Engineer: How does a binder grip a site where greasy side chains and the backbone of a strand lie beside a helix bearing positively charged arginines? The target is a HicB family antitoxin from a type II toxin-antitoxin system of Phyllobacteriaceae, and the binder is a nanobody.

Target: MRIEHVALIHRLEDRRFRVSFPDVPQCIGTGGTPRRAVRSGRAALRKHIDSCVRRGSQLPVRSCFGPDIGDAFAMVFIAVECRERGGPTDGDPRTR

Starting nanobody: DVQLVESGGGLVQPGGSLRLSCAASGRTLRILAMGWFRQAPGKAREFVVAIDAFGDTYDAVSLEGRFTISRDNAKNTVYLQINSLRPEDTAVYYCASRLLNFDSGLTDPSAYDYWGQGTLVTVSS

Computed backbone of the complex, before any changes:
Amino acid sequence: MRIEHVALIHRLEDRRFRVSFPDVPQCIGTGGTPRRAVRSGRAALRKHIDSCVRRGSQLPVRSCFGPDIGDAFAMVFIAVECRERGGPTDGDPRTR
Amino acid sequence: DVQLVESGGGLVQPGGSLRLSCAASGRTLRILAMGWFRQAPGKAREFVVAIDAFGDTYDAVSLEGRFTISRDNAKNTVYLQINSLRPEDTAVYYCASRLLNFDSGLTDPSAYDYWGQGTLVTVSS
């Protein structure tokens, strides 16, 4: 299953970049270029999603419809692959 | 919605240069990938160049760097500079846009959601 979220990129004072996700505030990324910051943020998002799947928690719901990005450097859509939950092999009795 | 308005097409001589413009409205270029495509009569639509929201550019290797995309975020406009024009560059040139997806390639026309009307470039032989 493919999960897609909006990411905002801001330029930092030291010419680095920060990536944040309006719908997943615990996930951030940083890097010396926008692409490196996005890769860092995608890695954080993937870890968060994998944790949600392991715990059986609800996955983050995308509610952002292209916000006014203000002074952000850019906005990009980031996708991660998520293992489907309905399968027999995903059923660990300890988690549900 | 994004609206795209193209300009700058026309008749040019071989070896000449031309600059096409594509003004976007409705959404800022900071959330868009922008691309230029072209279609000669009887041929499939062909990728020319693209620019993502970060300002990184991608061009068709077969065009050997003769085509350059640039953008002006303040005017919400992208440009296509065409140099060393050849008769085989004769085509309708289209501006296209899509929301920027980090993992998607920019060369597939089916991935673009908004298109301009096209502008004809004719290179006289």

Analyst: All structures and binding effects here come from computation, not measurement. Numbering is sequential along each chain, with no antibody scheme. Each round changes the parent, meaning the best binder so far.

Engineer: Binder Phe102, in CDR3, lies against target Arg35, Val38, Arg39 and Arg42, and its backbone hydrogen-bonds to that of target Phe77. Does p.Phe102Gln give the target a stronger partner?

Analyst: No, a far weaker one is predicted. No reliable binding arrangement emerges. Glutamine probably cannot replace the broad ring that covers the valine and the arginines' hydrocarbon stems.

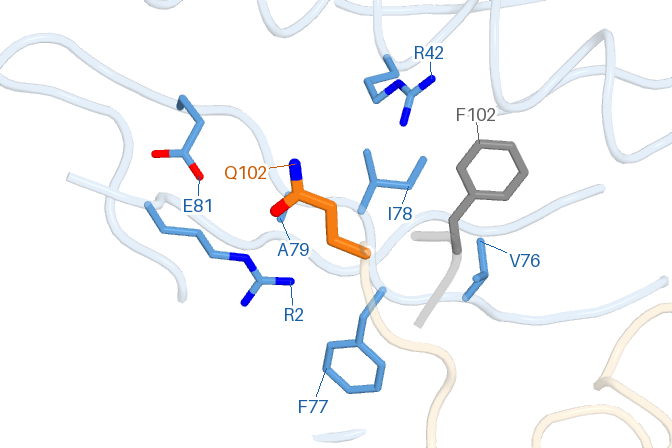
The p.Phe102Gln variant overlaid on the parent's pose near target Arg42 and Phe77, with the old side chain gray, the new orange and target residues blue. These views use one predicted model apiece and draw its polar contacts as dashes; the text goes by what most predictions agree on, which may be fewer bonds.

Engineer: Binder Leu99 rests on target Phe77, and Phe102 on the helix. Would I regret ordering p.Leu99Met + p.Phe102Lys?

Analyst: Probably; predicted binding gets much worse, with no convincing docked position. Lysine among the target's arginines is a plausible culprit, though neither change is isolated.

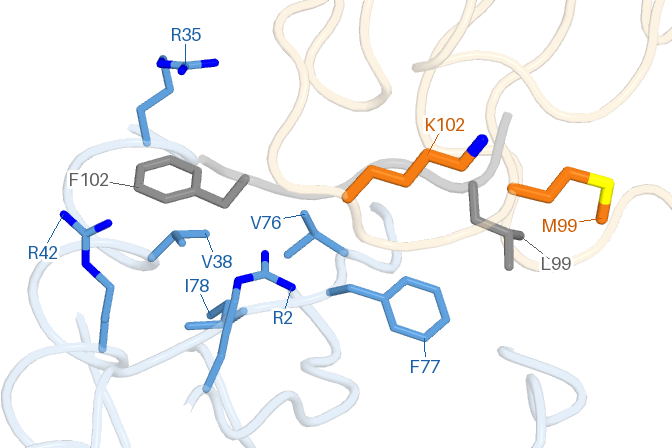
The p.Leu99Met + p.Phe102Lys variant overlaid on the parent's pose, near target Arg35, Arg42 and Phe77.

Engineer: In CDR2, binder Phe54 contacts target Ile9, Pro34, Arg35, Val38, Phe73, Ala74 and Val76. Would p.Phe54Met strengthen the grip?

Analyst: Yes, modelled binding strengthens, and this becomes the parent. Methionine keeps only target Ile9, Pro34 and Arg35, so the contacts alone do not explain the gain. A flexible chain may fit more comfortably.

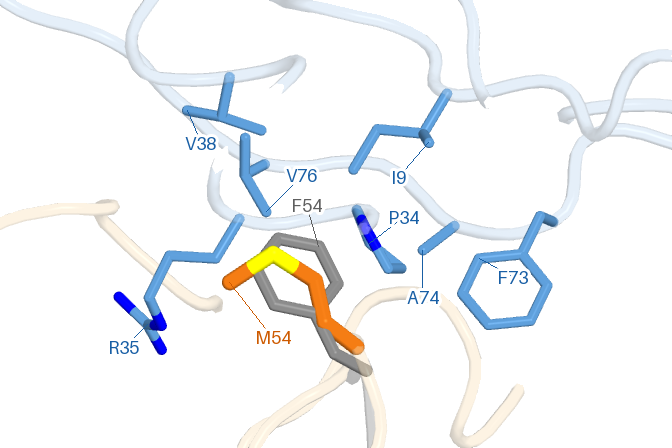
Binder p.Phe54Met among target Ile9, Pro34, Arg35 and Val76.

Engineer: Binder Arg30, in CDR1, leans on target Ile69, hydrogen-bonds to the backbone of Gly70 and Ala72, and pairs backbones with Met75. Binder Leu99 meets target Phe77. How would affinity compare with p.Arg30Tyr + p.Leu99Ile?

Analyst: Expected affinity is far lower, and the binder's placement becomes uncertain. Losing arginine's bonds to the target loop could explain it, but isoleucine may contribute.

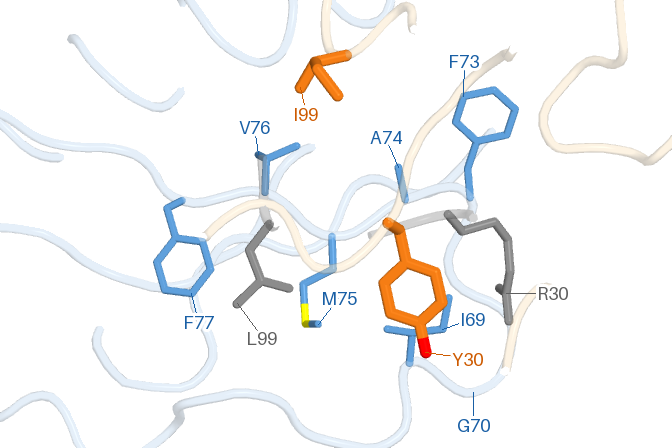
Binder p.Arg30Tyr + p.Leu99Ile beside target Ile69, Met75 and Phe77.

Engineer: Could you check whether p.Arg30Ser alone, at that same loop contact, makes a stronger partner?

Analyst: It makes a much weaker one in the prediction, without a dependable pose. Serine is presumably too short to reach the loop backbone or cover target Ile69.

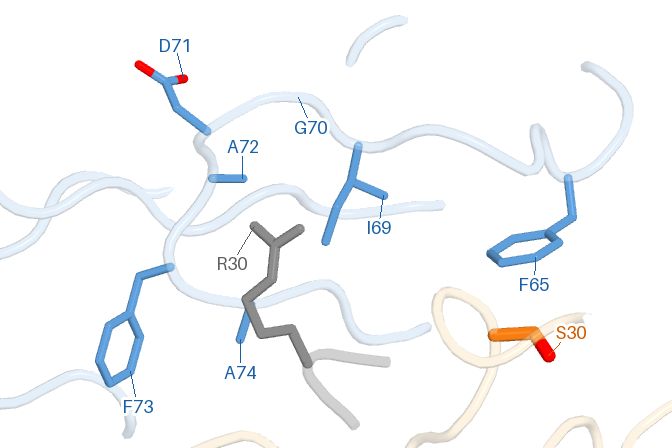
The p.Arg30Ser variant overlaid on the parent's pose, near target Ile69, Gly70 and Ala72.

Engineer: Binder Ile31 touches target Ile69 and Met75, while binder Asp52 forms a salt bridge with target Arg35. Is p.Ile31Leu + p.Asp52Tyr an order I'd regret?

Analyst: Probably; computed binding falls sharply, leaving no trustworthy complex. Tyrosine removes a complementary charge and leucine branches differently from isoleucine, so either could be responsible.

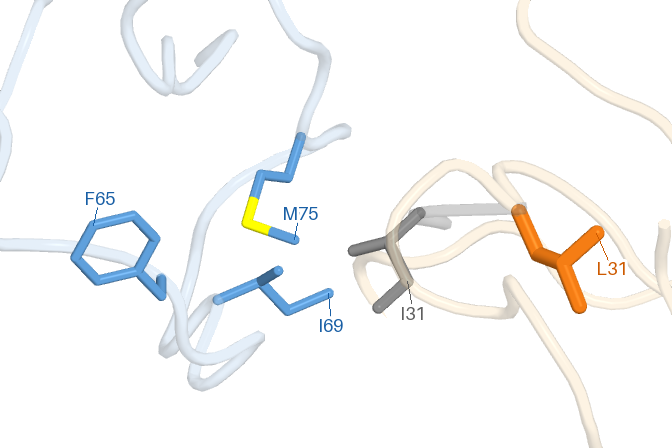
Binder p.Ile31Leu beside target Phe65, Ile69 and Met75.

Engineer: Would p.Arg30Gly, replacing the arginine that reaches target Gly70 and Ala72, tighten the hold?

Analyst: No, the predicted hold is far weaker, and no clear pose remains. As with serine, the missing side-chain contacts are the likely cause, and glycine may also loosen CDR1.

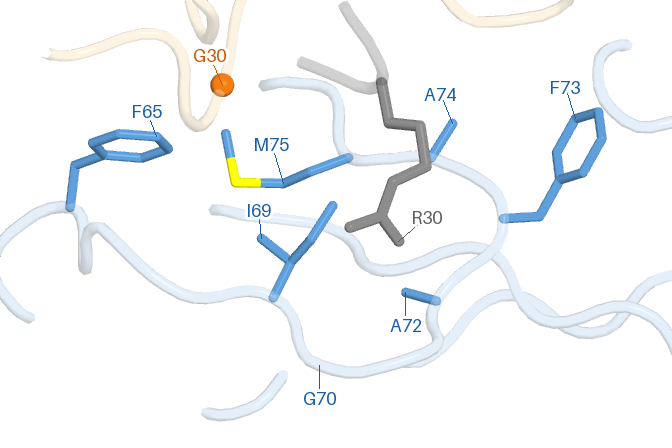
The p.Arg30Gly variant overlaid on the parent's pose, near target Ile69, Gly70 and Ala72.

Engineer: Binder Asn101 only grazes target Glu4 and Phe77, while Arg30 holds the loop. Imagine p.Arg30Ser + p.Asn101Asp. How does affinity compare?

Analyst: It is predicted to be far lower, again with uncertain docking. Ser30 does that by itself, so we learn little about aspartate.

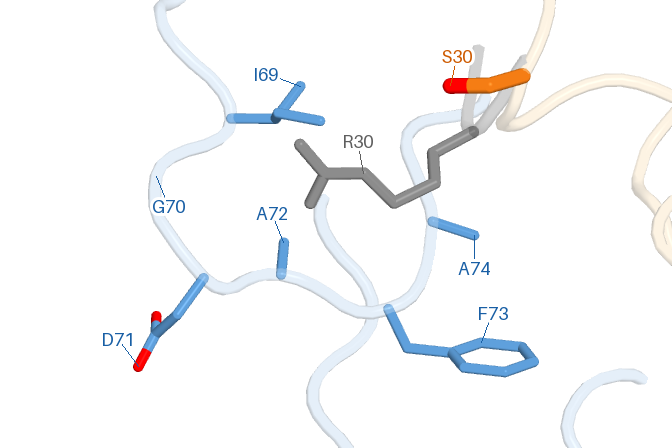
Binder p.Arg30Ser beside target Ile69, Gly70, Asp71 and Ala72.

Engineer: Binder Tyr58 hydrogen-bonds to target Arg35. Does p.Tyr58Arg offer a stronger partner?

Analyst: No, a roughly equivalent one is predicted, so the parent stays. Arg58 makes no persistent target contact, suggesting that the tyrosine's bond contributes little.

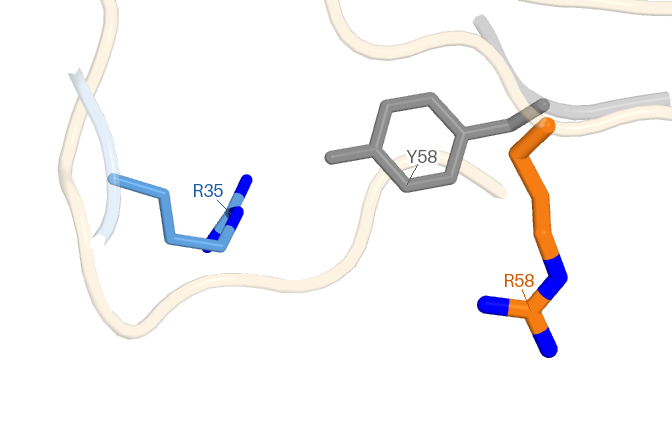
Binder p.Tyr58Arg with target Arg35.

Engineer: Binder Met54 touches target Ile9, Pro34 and Arg35, and Phe102 covers the helix. Would I regret p.Met54Phe + p.Phe102Tyr?

Analyst: Probably; modelled binding is much worse, with no credible pose. The starting design docks with Phe54, which points to Tyr102. Its added hydroxyl may be hard to accommodate.

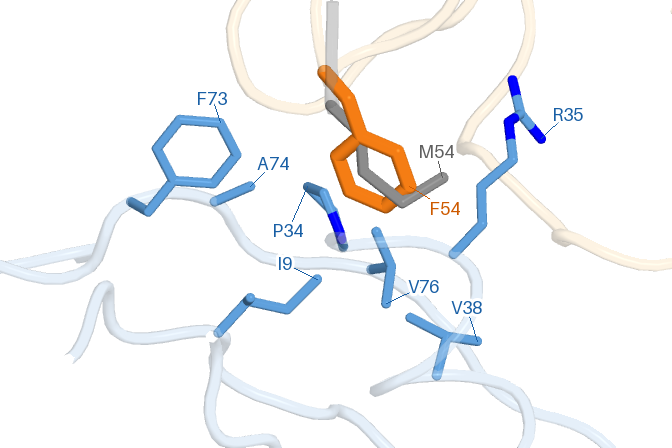
Binder p.Met54Phe among target Ile9, Pro34, Arg35 and Val38.

Engineer: Binder Asp52 pairs with target Arg35, and Asn101 brushes target Glu4 and Phe77. Would p.Asp52Glu + p.Asn101His strengthen the grip?

Analyst: Yes, predicted binding strengthens, and both changes enter the parent. Glu52 keeps the salt bridge, while His101 hydrogen-bonds to target Glu4 and settles against Phe77. Those added contacts may explain the gain, but glutamate's longer reach could also help.

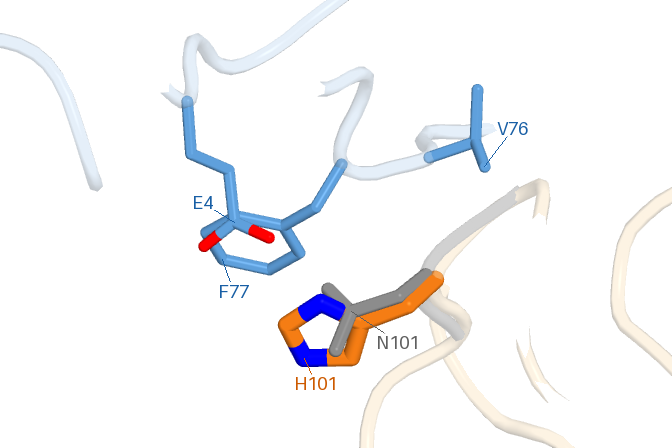
Binder p.Asn101His beside target Glu4, Val76 and Phe77.

Engineer: Binder Arg27 has no lasting target contact, and Ala53 just skims target Phe73, Ala74 and Met75. What happens to affinity with p.Arg27Ser + p.Ala53Val?

Analyst: Computed affinity is far lower. Ser27 stays unengaged, Val53 skims target Ala74, Met75 and Val76, and binder Ile31 gains contact with target Pro67. These contacts do not account for the loss.

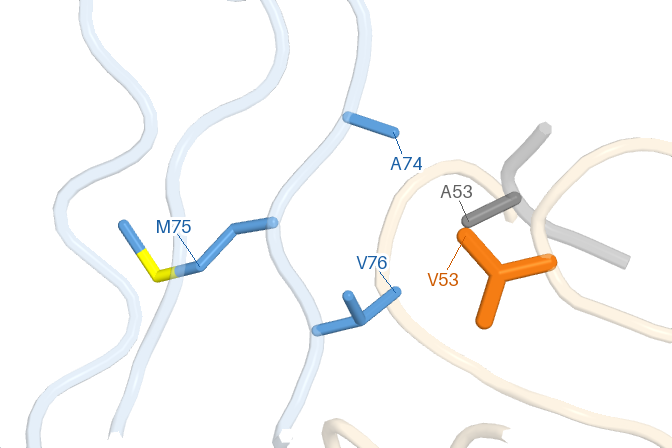
Binder p.Ala53Val beside target Ala74, Met75 and Val76.

Engineer: Binder Leu100 rests on target Val76 and Phe102 on the helix, and both pair backbones with target Phe77. Does p.Leu100Gln + p.Phe102Trp make a stronger partner?

Analyst: Yes, a stronger one is predicted, and it becomes the parent. Gln100 preserves leucine's contacts. Trp102 keeps target Arg42 and the Phe77 pairing, trades packing on Arg35, Val38 and Arg39 for Ile78 and Ala79, and makes a backbone hydrogen bond with Arg35. Binder Met54 shifts from target Arg35 to Val76. The larger ring may bridge helix and strand better, though neither change is isolated.

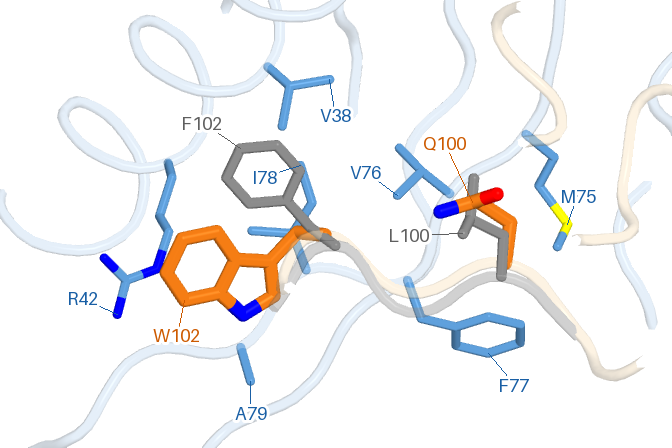
Binder p.Leu100Gln + p.Phe102Trp among target Arg42, Val76, Phe77, Ile78 and Ala79.

Engineer: Binder Ile31 sits against target Ile69 and Met75, and Gln100 along target Val76 and Phe77. Would I regret ordering p.Ile31Phe + p.Gln100Leu?

Analyst: Probably; expected binding drops steeply, and the complex is poorly defined. Earlier parents accommodate Leu100, so the bulk of Phe31 is the likelier cause.

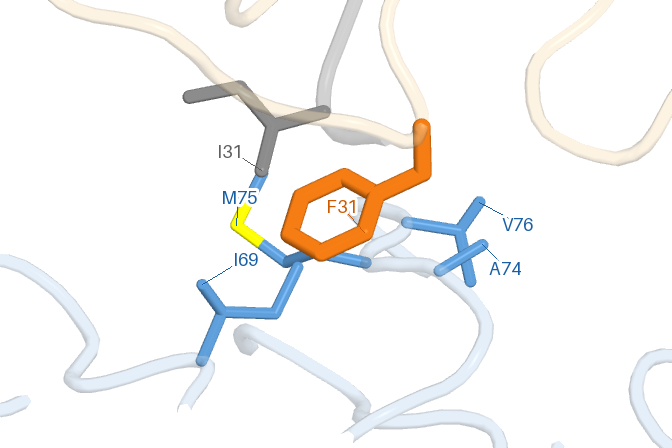
Binder p.Ile31Phe overlaid on the parent's pose, near target Ile69 and Met75.

Engineer: Binder Ala53 now lightly touches target Ala74 and Met75. Would p.Ala53Ser firm up the grip?

Analyst: No, predicted binding stays about where it is, and the parent keeps alanine. Serine hydrogen-bonds to the backbone of target Met75, perhaps only repaying the cost of taking its hydroxyl out of water.

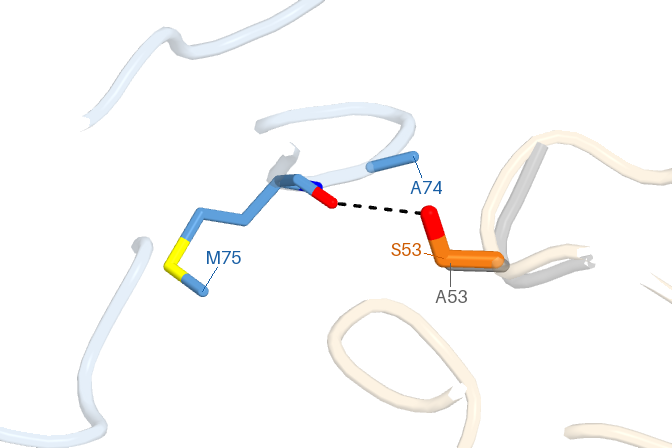
Binder p.Ala53Ser beside target Ala74 and Met75.

Engineer: Binder Met54 nestles against target Ile9, Pro34 and Val76. Imagine only p.Met54Glu differs. How does affinity compare?

Analyst: Modelled affinity is far lower, with no reliable placement. Burying a charge among those nonpolar side chains is probably too costly, even with target Arg35 nearby.

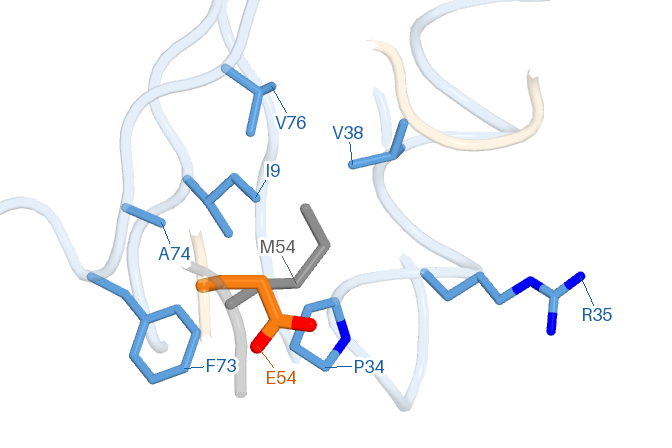
Binder p.Met54Glu among target Ile9, Pro34, Arg35 and Val76.

Engineer: Does p.Ala53Gly, removing the methyl near target Ala74 and Met75, give a stronger partner?

Analyst: No, a weaker one is predicted. Glycine makes only glancing contact with target Phe73 and Ala74. The methyl may fill a small space or steady CDR2.

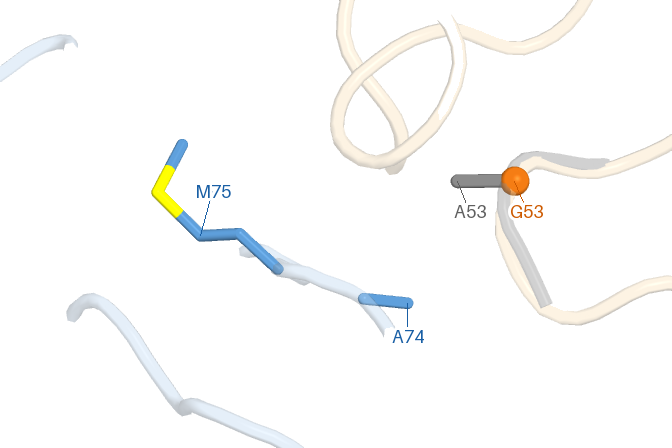
Binder p.Ala53Gly beside target Ala74 and Met75.

Engineer: Binder Glu52 forms a salt bridge with target Arg35. Is p.Glu52Tyr something I'd regret?

Analyst: Probably; computed binding gets worse. Tyrosine finds no stable target contact, and this single change suggests that the charge pairing matters.

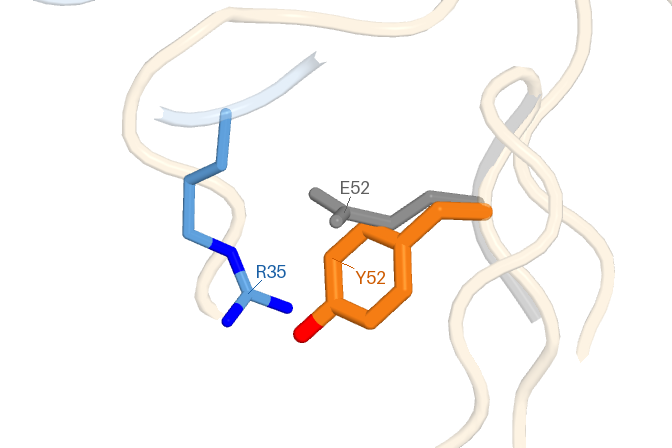
Binder p.Glu52Tyr with target Arg35.

Engineer: Binder Arg30 holds the target loop, and Trp102 spans target Arg42, Ile78 and Ala79. Would p.Arg30Val + p.Trp102Phe strengthen the grip?

Analyst: No, the predicted grip weakens greatly. Val30 keeps the backbone bond to target Met75 and touches Ala74, but loses the loop. Phe102 resumes its helix contacts, and binder Met54 trades target Ile9 for Arg35. Earlier rounds implicate the lost arginine, though the smaller ring may add to the cost.

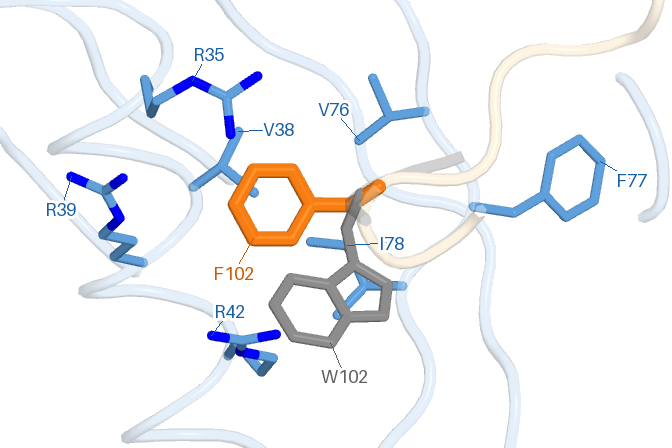
Binder p.Trp102Phe among target Arg35, Val38, Arg39, Arg42 and Phe77.

Engineer: Which design comes out best overall?

Analyst: The one carrying p.Asp52Glu + p.Phe54Met + p.Leu100Gln + p.Asn101His + p.Phe102Trp, which is predicted to bind far better than the start.

Final nanobody: DVQLVESGGGLVQPGGSLRLSCAASGRTLRILAMGWFRQAPGKAREFVVAIEAMGDTYDAVSLEGRFTISRDNAKNTVYLQINSLRPEDTAVYYCASRLQHWDSGLTDPSAYDYWGQGTLVTVSS

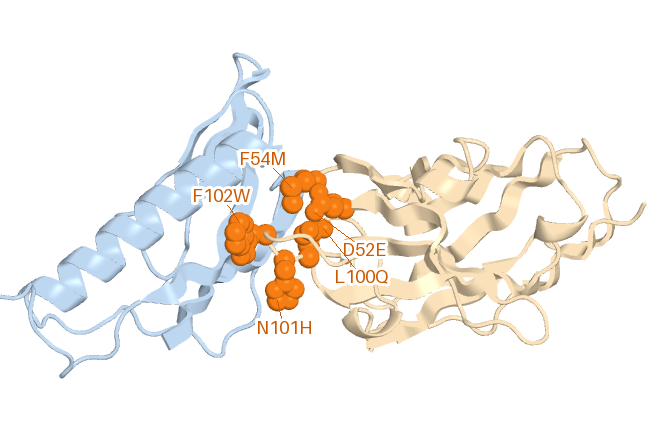
The final complex, with the target pale blue, the binder pale orange and side chains that differ from the start as orange spheres.

Engineer: So what does this target want from a binder?

Analyst: The predictions favor backbone pairing with its strand, from binder position 30 to target Met75 and from positions 100 and 102 to target Phe77. In CDR1, they favor arginine at 30, long enough to donate hydrogen bonds to the target loop, with Ile31 packed alongside.

In CDR2, they favor an acid at 52, joining binder Asp56 opposite target Arg35, a small alanine or serine at 53, and flexible, nonpolar methionine at 54. In CDR3, the favored set is Leu99 and His101 against target Phe77, Gln100 against target Val76, and a large aromatic ring, Trp102, between helix and strand. Glu52 with His101, and Gln100 with Trp102, are supported as improvements only in pairs.

The predictions argue against shortening binder Arg30, removing the acid at 52, or placing glycine at 53, glutamate at 54 or glutamine at 102. Paired changes also cast doubt on Phe31, Val53, Lys102 and Tyr102. As binder Ser53 and Phe54 show, extra contacts need not improve predicted binding.